Interviewer: The target is an anti-sigma factor antagonist from the PVC group, with this sequence: MKIEVRNESGVAIIKPDGRMDFNALSEFTGALNRSIQEGANKILIDFSSLEYMSSAGIRALMEGMKRLEPRHGVMAFCDLHPQIKELFEVVQLNKIFPIYSSEFEALDALMS

The starting antibody Fv, numbered sequentially along each chain, is: VH: EVQLVESGGGLVQPKGSLKLSCAASGFTFSNYGMNWVRQAPGKGLEWVARITNKLLGYVTYYADSVKDRFTISRDDSQSMLYLQMNNLKTEDTAMYYCVRGLFAYWGQGTSVTVSS VL: DIQMTQSPASLSASVGETVTITCRASGNIGNDLAWFQQKQGKSPQLLVYNADKLFDGVPSRFSGSGSGTQYSLKINSLQPEDFGSYYCQHIYDGKATFGGGTKLEIK

Predicted complex (target, then binder):
């Protein structure tokens, strides 16, 4: 799994590409933790190229959110494929995290 | 569908006051910052004022040309944006646009004419 | 404050031509630059954000480029609907600044 990380106007954007299975989890968790350690308070996870996510992946997202809470940080998501969107709805992550239809809609909300 | 509808424009004398309104729909209003942008007849675009969203703390910003005369405000419960314009000048004559956040969505504008 | 200088102020071109509009900032703006189109009697429409990202629904014949202090909007193979005014914009320190505009007219 390849992970692209960039910064757009104070928002850290993390884009995993492929499958977030057991083997890829450490790469994603490493990228997420590194962004938080570098001081990111606004994290957008772009799921436009994410095909699969395990229960361990869901746990990593929740742990990242808990690291952001003390400094009033935000973790949001955009461009969920139908399968991932269904997974978020089943486990009710859509009630915990802001989810946007596009990167632009997310950036607009996070920065304005 | 994002919709922004301005109202409250009209003819006003110099040193007069006018309050513009913008009704927003099709999105969660409190999630987005809002702007006023104006355009004098035959001229370019001029940003006027901004008020940030709930996340960013409802902070206000003004162009130097309107500072201390104009006040931007919002009512998230009614999805309304306002611009109170005091001590109006002829150079404030323009079409005034309500604009969401990072400027992707614009209303149709409301016309303000400041003339004796 | 950052000043935005847009050139040319006006431009005549024919359908099918390729045109480039330039925006120069008085200092480094970190790719926080957008491009807008305004047709006669209409509200402006976002074309490009963050210097080179095409907004949803904008035809691919539009493209943005640049870095530092120099930015450009390119319109390949002009269509009749592309004539109008174009503005660059920078957001800084909570405020925004538009360029002076470029009027693109049919030759």
């Amino acid at each position: 799994m390849k992970i692209e990380v960039r910064n757009e106007s104070g928002v850290a954007i993390i884009k995993p590409d492929g499958r977030m299975d057991f083997n890829a989890l450490s790469e994603f968790t490493g990228a997420l933790n590194r962004s938080i350690q570098e001081g990111a308070n606004k994290i957008l996870i772009d799921f436009s190229s994410l095909e699969y996510m395990s229960s361990a992946g869901i746990r990593a997202l929740m742990e990242g959110m808990k690291r952001l809470e003390p400094r009033h940080g935000v973790m949001a998501f955009c461009d969920l494929h139908p399968q991932i969107k269904e997974l978020f709805e089943v486990v009710q992550l859509n009630k915990i995290f802001p989810i946007y239809s596009s990167e632009f809609e997310a950036l607009d909300a996070l920065m304005s | 569908e994002v919709q922004l509808v301005e109202s409250g424009g009209g003819l006003v004398q110099p040193k007069g006051s006018l309050k513009l309104s913008c009704a927003a729909s099709g999105f969660t209003f409190s999630n987005y910052g809002m702007n006023w942008v104006r355009q004098a007849p035959g001229k370019g675009l001029e940003w006027v004022a901004r008020i940030t969203n709930k996340l960013l703390g409802y902070v206000t910003y003004y162009a130097d040309s309107v500072k201390d005369r104009f006040t931007i405000s919002r009512d998230d419960s009614q999805s309304m944006l306002y611009l109170q314009m005091n001590n109006l000048k002829t150079e404030d004559t323009a079409m005034y646009y309500c604009v969401r956040g990072l400027f992707a969505y614009w209303g149709q504008g409301t016309s303000v004419t400041v003339s004796s | 404050d950052i000043q935005m200088t847009q050139s040319p102020a006006s431009l005549s071109a024919s359908v099918g031509e390729t045109v480039t509009i330039t925006c120069r900032a008085s200092g480094n703006i970190g790719n926080d630059l957008a491009w807008f189109q305004q047709k006669q009697g209409k509200s402006p429409q976002l074309l490009v954000y963050n210097a080179d990202k095409l907004f949803d629904g904008v035809p691919s014949r539009f493209s943005g480029s640049g870095s530092g202090t120099q930015y450009s909007l390119k319109i390949n193979s002009l269509q009749p609907e592309d004539f109008g005014s174009y503005y660059c914009q920078h957001i800084y320190d909570g405020k925004a600044t538009f360029g002076g505009g470029t009027k693109l007219e049919i030759k």

Designer: All structures and binding outcomes here are computed predictions, not measurements.

Interviewer: VH L102, in CDR-H3, packs against target F104, L107 and D108. In which direction does VH L102->V push predicted binding?

Designer: Sharply downward. Valine keeps F104 and D108 and picks up M111, but loses L107. Its shorter, beta-branched side chain probably fits this patch poorly.

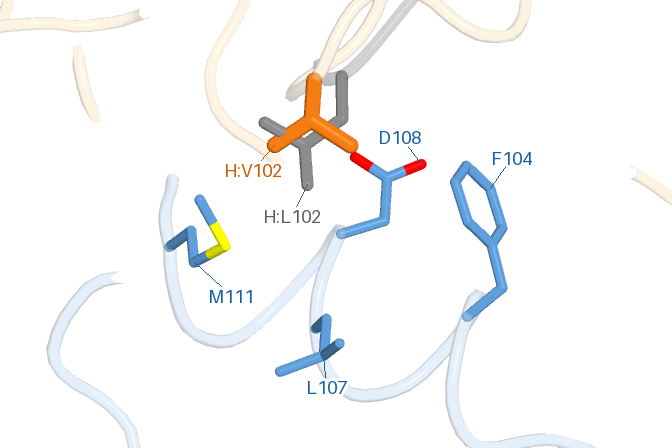
VH L102->V beside target F104, L107, D108 and M111, with the old side chain gray, the new one orange and the target blue. Throughout, dashed lines are the polar contacts of just the one model drawn; only those that persist from model to model count as bonds in the text.

Interviewer: VL N31, in CDR-L1, has no steady target contact. Could VL N31->D cost some grip?

Designer: No, the modelled grip stays about the same. Aspartate finds no partner either.

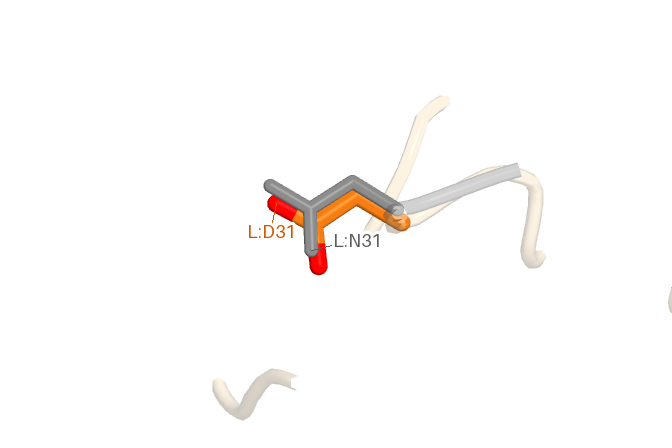
VL N31->D, with no target residue close enough to draw.

Interviewer: VH G101 grazes target D108 and S112, next to VH L102. Does VH G101->Q/L102->I bind less or more avidly than the parent sequence?

Designer: Far less avidly, by prediction, with no reliable placement on the target. Isoleucine is beta-branched like valine, which may matter, but either substitution could be responsible.

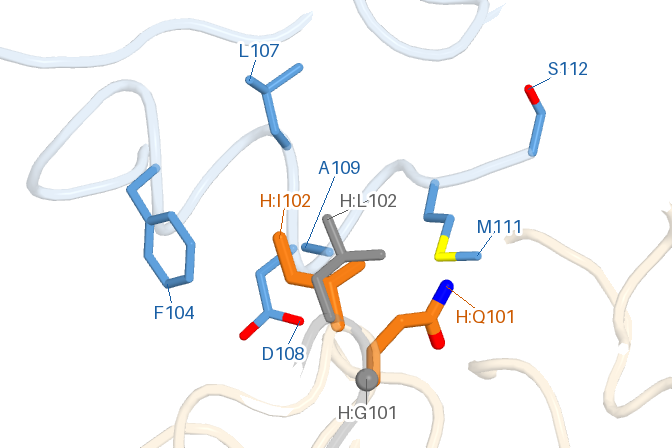
VH G101->Q/L102->I near target F104, L107, D108, A109, M111 and S112.

Interviewer: VH N53, in CDR-H2, hydrogen-bonds to the backbone of target A109 and S112, while VL F55 packs on target F104. How does VH N53->T/VL F55->Y look?

Designer: Poor, as predicted binding deteriorates greatly. Tyrosine keeps F104, but threonine loses both bonds and only brushes S112. That suggests threonine is the problem, though neither is isolated.

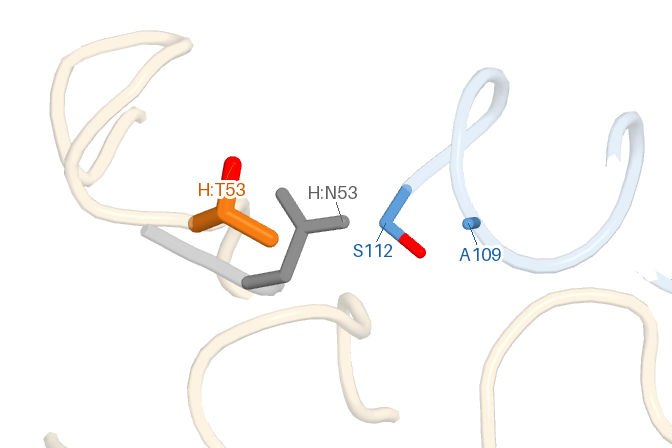
VH N53->T beside target A109 and S112.

Interviewer: VH R50 hydrogen-bonds to the backbone of target M111, and VH G101 makes only glancing contact. Does VH R50->T/G101->K raise, lower or preserve binding?

Designer: It roughly preserves it in the model. Threonine loses its hold, and VH G33 and N53 lose bonds to target S112. Lysine gains one to that residue's backbone, perhaps compensating.

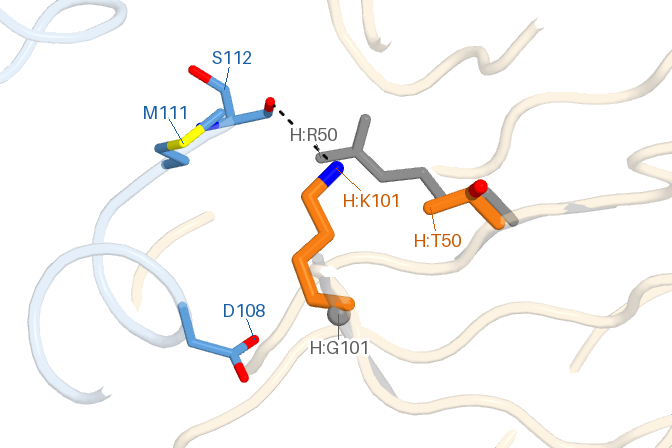
VH R50->T/G101->K near target D108, M111 and S112.

Interviewer: In CDR-H3, VH R100 forms salt bridges with target E105 and D108, and VH Y105 hydrogen-bonds to E105. Would VH R100->N/Y105->V be an upgrade?

Designer: No, a large predicted downgrade. Asparagine manages a hydrogen bond to D108, and valine has no steady contact. Losing the charge pairing and two partners of E105 probably explains it.

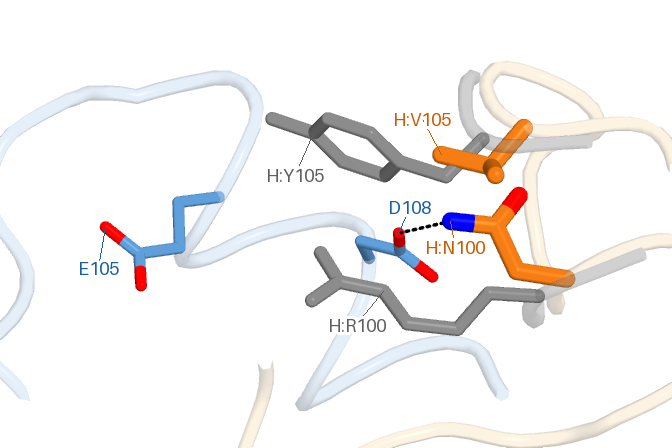
VH R100->N/Y105->V beside target E105 and D108.

Interviewer: VL D32, in CDR-L1, hydrogen-bonds to target S9. Which way does VL D32->R push binding?

Designer: Upward in the prediction, so this design becomes the parent sequence. Arginine only skims S9 and M111, so the contacts don't explain the gain. Trading negative charge for positive may suit this acidic surface.

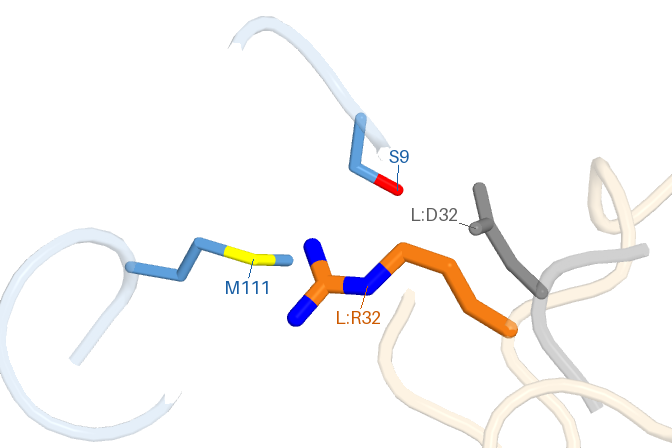
VL D32->R near target S9 and M111.

Interviewer: VL K53, in CDR-L2, forms a salt bridge with target E8. Could VL K53->R loosen the grip?

Designer: No, the computed grip stays much as before. Arginine bridges to both E8 and E103 but lies near the target's positive R6, which may offset the extra bridge.

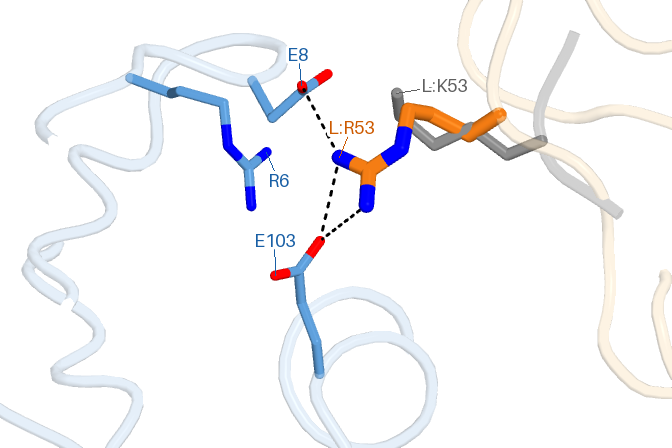
VL K53->R beside target R6, E8 and E103.

Interviewer: VL Y49, in the framework, and VL F55, in CDR-L2, both pack on target F104. Is VL Y49->F/F55->L less or more avid?

Designer: About equally avid, by prediction. Both replacements still meet F104, so hydrophobic contact seems sufficient without the hydroxyl at 49 or the ring at 55.

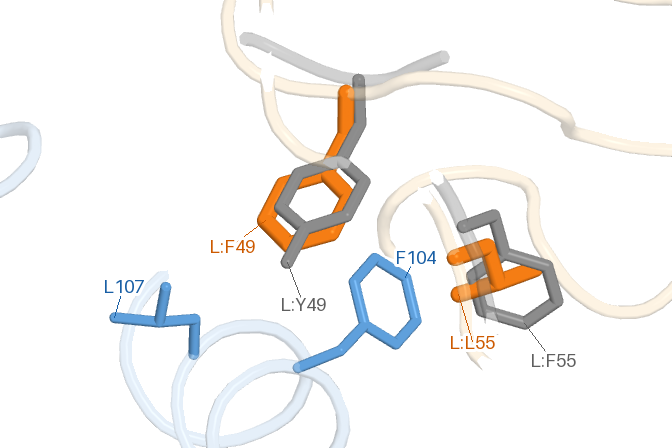
VL Y49->F/F55->L near target F104 and L107.

Interviewer: VH Y32, in CDR-H1, hydrogen-bonds to target E105 and packs on D108 and A109. How does VH Y32->F look?

Designer: Unremarkable, with modelled binding essentially unchanged. The ring keeps its packing, and the lost hydrogen bond appears dispensable.

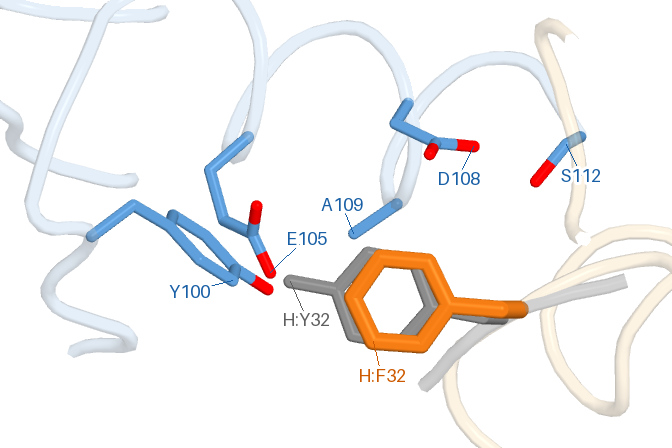
VH Y32->F near target Y100, E105, D108, A109 and S112.

Interviewer: VH A104 rests against target F104, and VL K53 pairs with target E8. Consider VH A104->Y/VL K53->R. What happens to binding?

Designer: The prediction is lower. Both contacts persist, but VH L102 loses target F104 and VH L55 loses target L110. The arginine alone is neutral, so tyrosine's bulk probably crowds the packing.

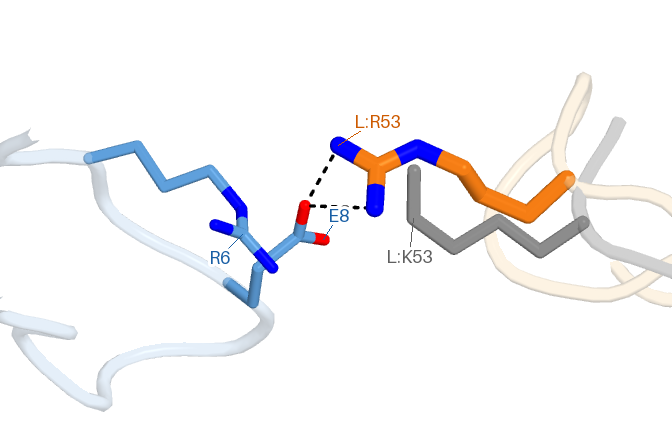
VL K53->R beside target R6 and E8.

Interviewer: VH R100 bridges target E105 and D108, while VL Y49 packs on target F104. Suppose someone swaps in VH R100->Y/VL Y49->I. Is that an upgrade?

Designer: No, a steep downgrade in the model. Isoleucine retains F104, but tyrosine hardly reaches D108, and VH Y32 shifts off D108 and A109. The missing salt bridges are the likelier cause.

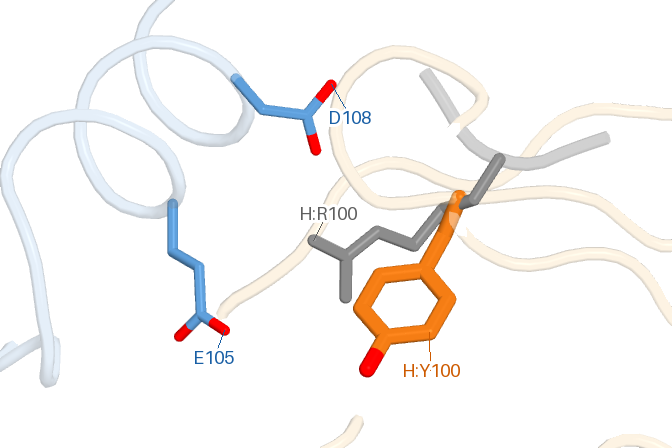
VH R100->Y beside target E105 and D108.

Interviewer: At that same salt-bridging position, in which direction does VH R100->S alone push binding?

Designer: Far downward, by prediction. Serine scarcely touches target D108, and VH G33 and N53 lose backbone bonds to target S112. This isolates the arginine, whose charge and reach appear to anchor the interface.

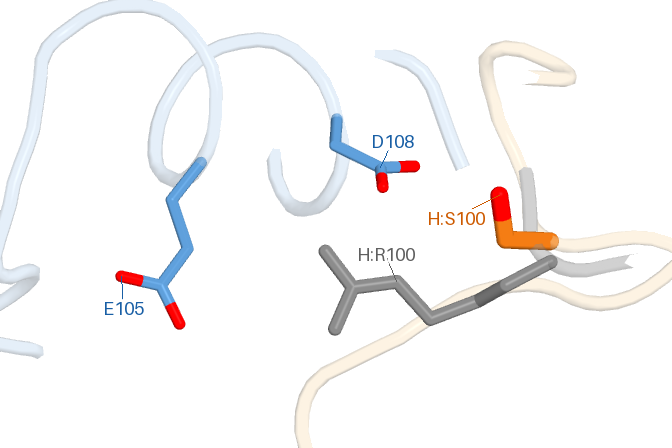
VH R100->S beside target E105 and D108.

Interviewer: VH N31, in CDR-H1, brushes target Y100 and A109, and VH L102 packs on target F104, L107 and D108. Could VH N31->D/L102->M cost some grip?

Designer: No, the predicted grip tightens, making this the parent sequence. Both replacements keep the old contacts, and VH Y32 gains a hydrogen bond to the backbone of target E105. Flexible methionine may settle better against the helix, but the credit cannot be divided.

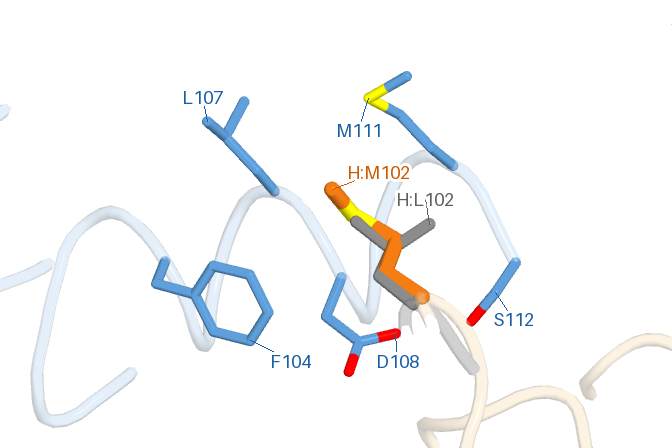
VH L102->M near target F104, L107, D108, M111 and S112.

Interviewer: VH G33 hydrogen-bonds through its backbone to target S112, and VH N53 bonds to target A109 and S112. Does VH G33->V/N53->I bind less or more avidly?

Designer: Much less avidly in the prediction, and its position on the target becomes uncertain. Valine may crowd S112, and isoleucine's side chain cannot hydrogen-bond, so either could be at fault.

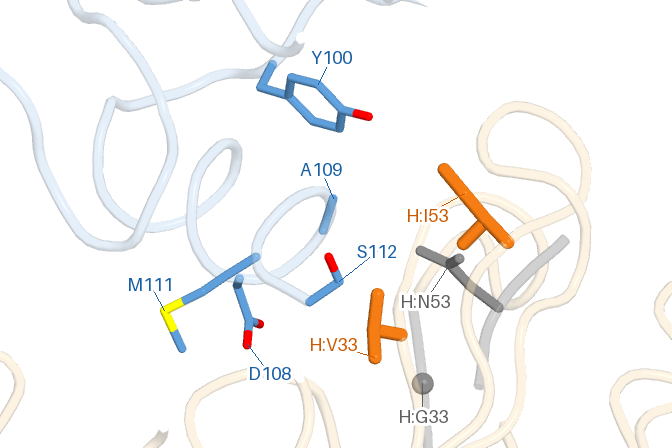
VH G33->V/N53->I near target Y100, D108, A109, M111 and S112.

Interviewer: Which design is best overall?

Designer: The one carrying VH N31->D/L102->M and VL D32->R. It has a confidently modelled interface, with VL R32 now packing on target M111, and better predicted binding than the start. Its sequence is: VH: EVQLVESGGGLVQPKGSLKLSCAASGFTFSDYGMNWVRQAPGKGLEWVARITNKLLGYVTYYADSVKDRFTISRDDSQSMLYLQMNNLKTEDTAMYYCVRGMFAYWGQGTSVTVSS VL: DIQMTQSPASLSASVGETVTITCRASGNIGNRLAWFQQKQGKSPQLLVYNADKLFDGVPSRFSGSGSGTQYSLKINSLQPEDFGSYYCQHIYDGKATFGGGTKLEIK

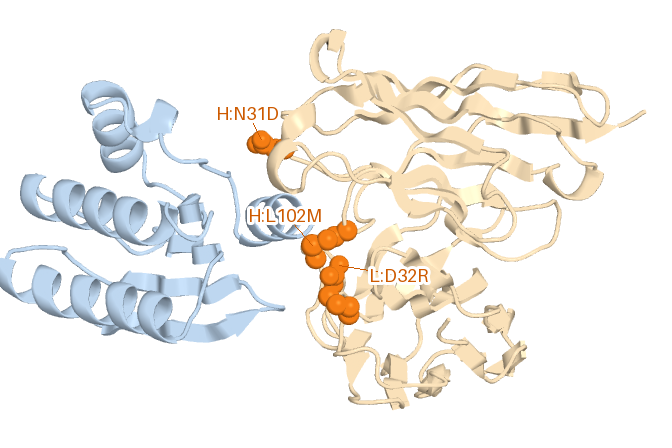
The final complex, with the target pale blue, the binder pale orange and side chains that differ from the start as orange spheres.

Interviewer: What does this target want from a binder?

Designer: The predictions favor gripping its C-terminal helix, with arginine at VH 100 pairing with target E105 and D108. They favor leucine or methionine at VH 102 against target F104 and L107, a small residue at VH 104, and hydrophobic side chains at VL 49 and 55 around F104. An aromatic ring suits VH 32, either lysine or arginine suits VL 53, and arginine is preferred to aspartate at VL 32.

They also favor keeping VH G33 and N53 at the helix end, although the evidence there comes from paired substitutions. The changes to avoid are an uncharged VH 100, beta-branching at VH 102 and, probably, bulk at VH 104.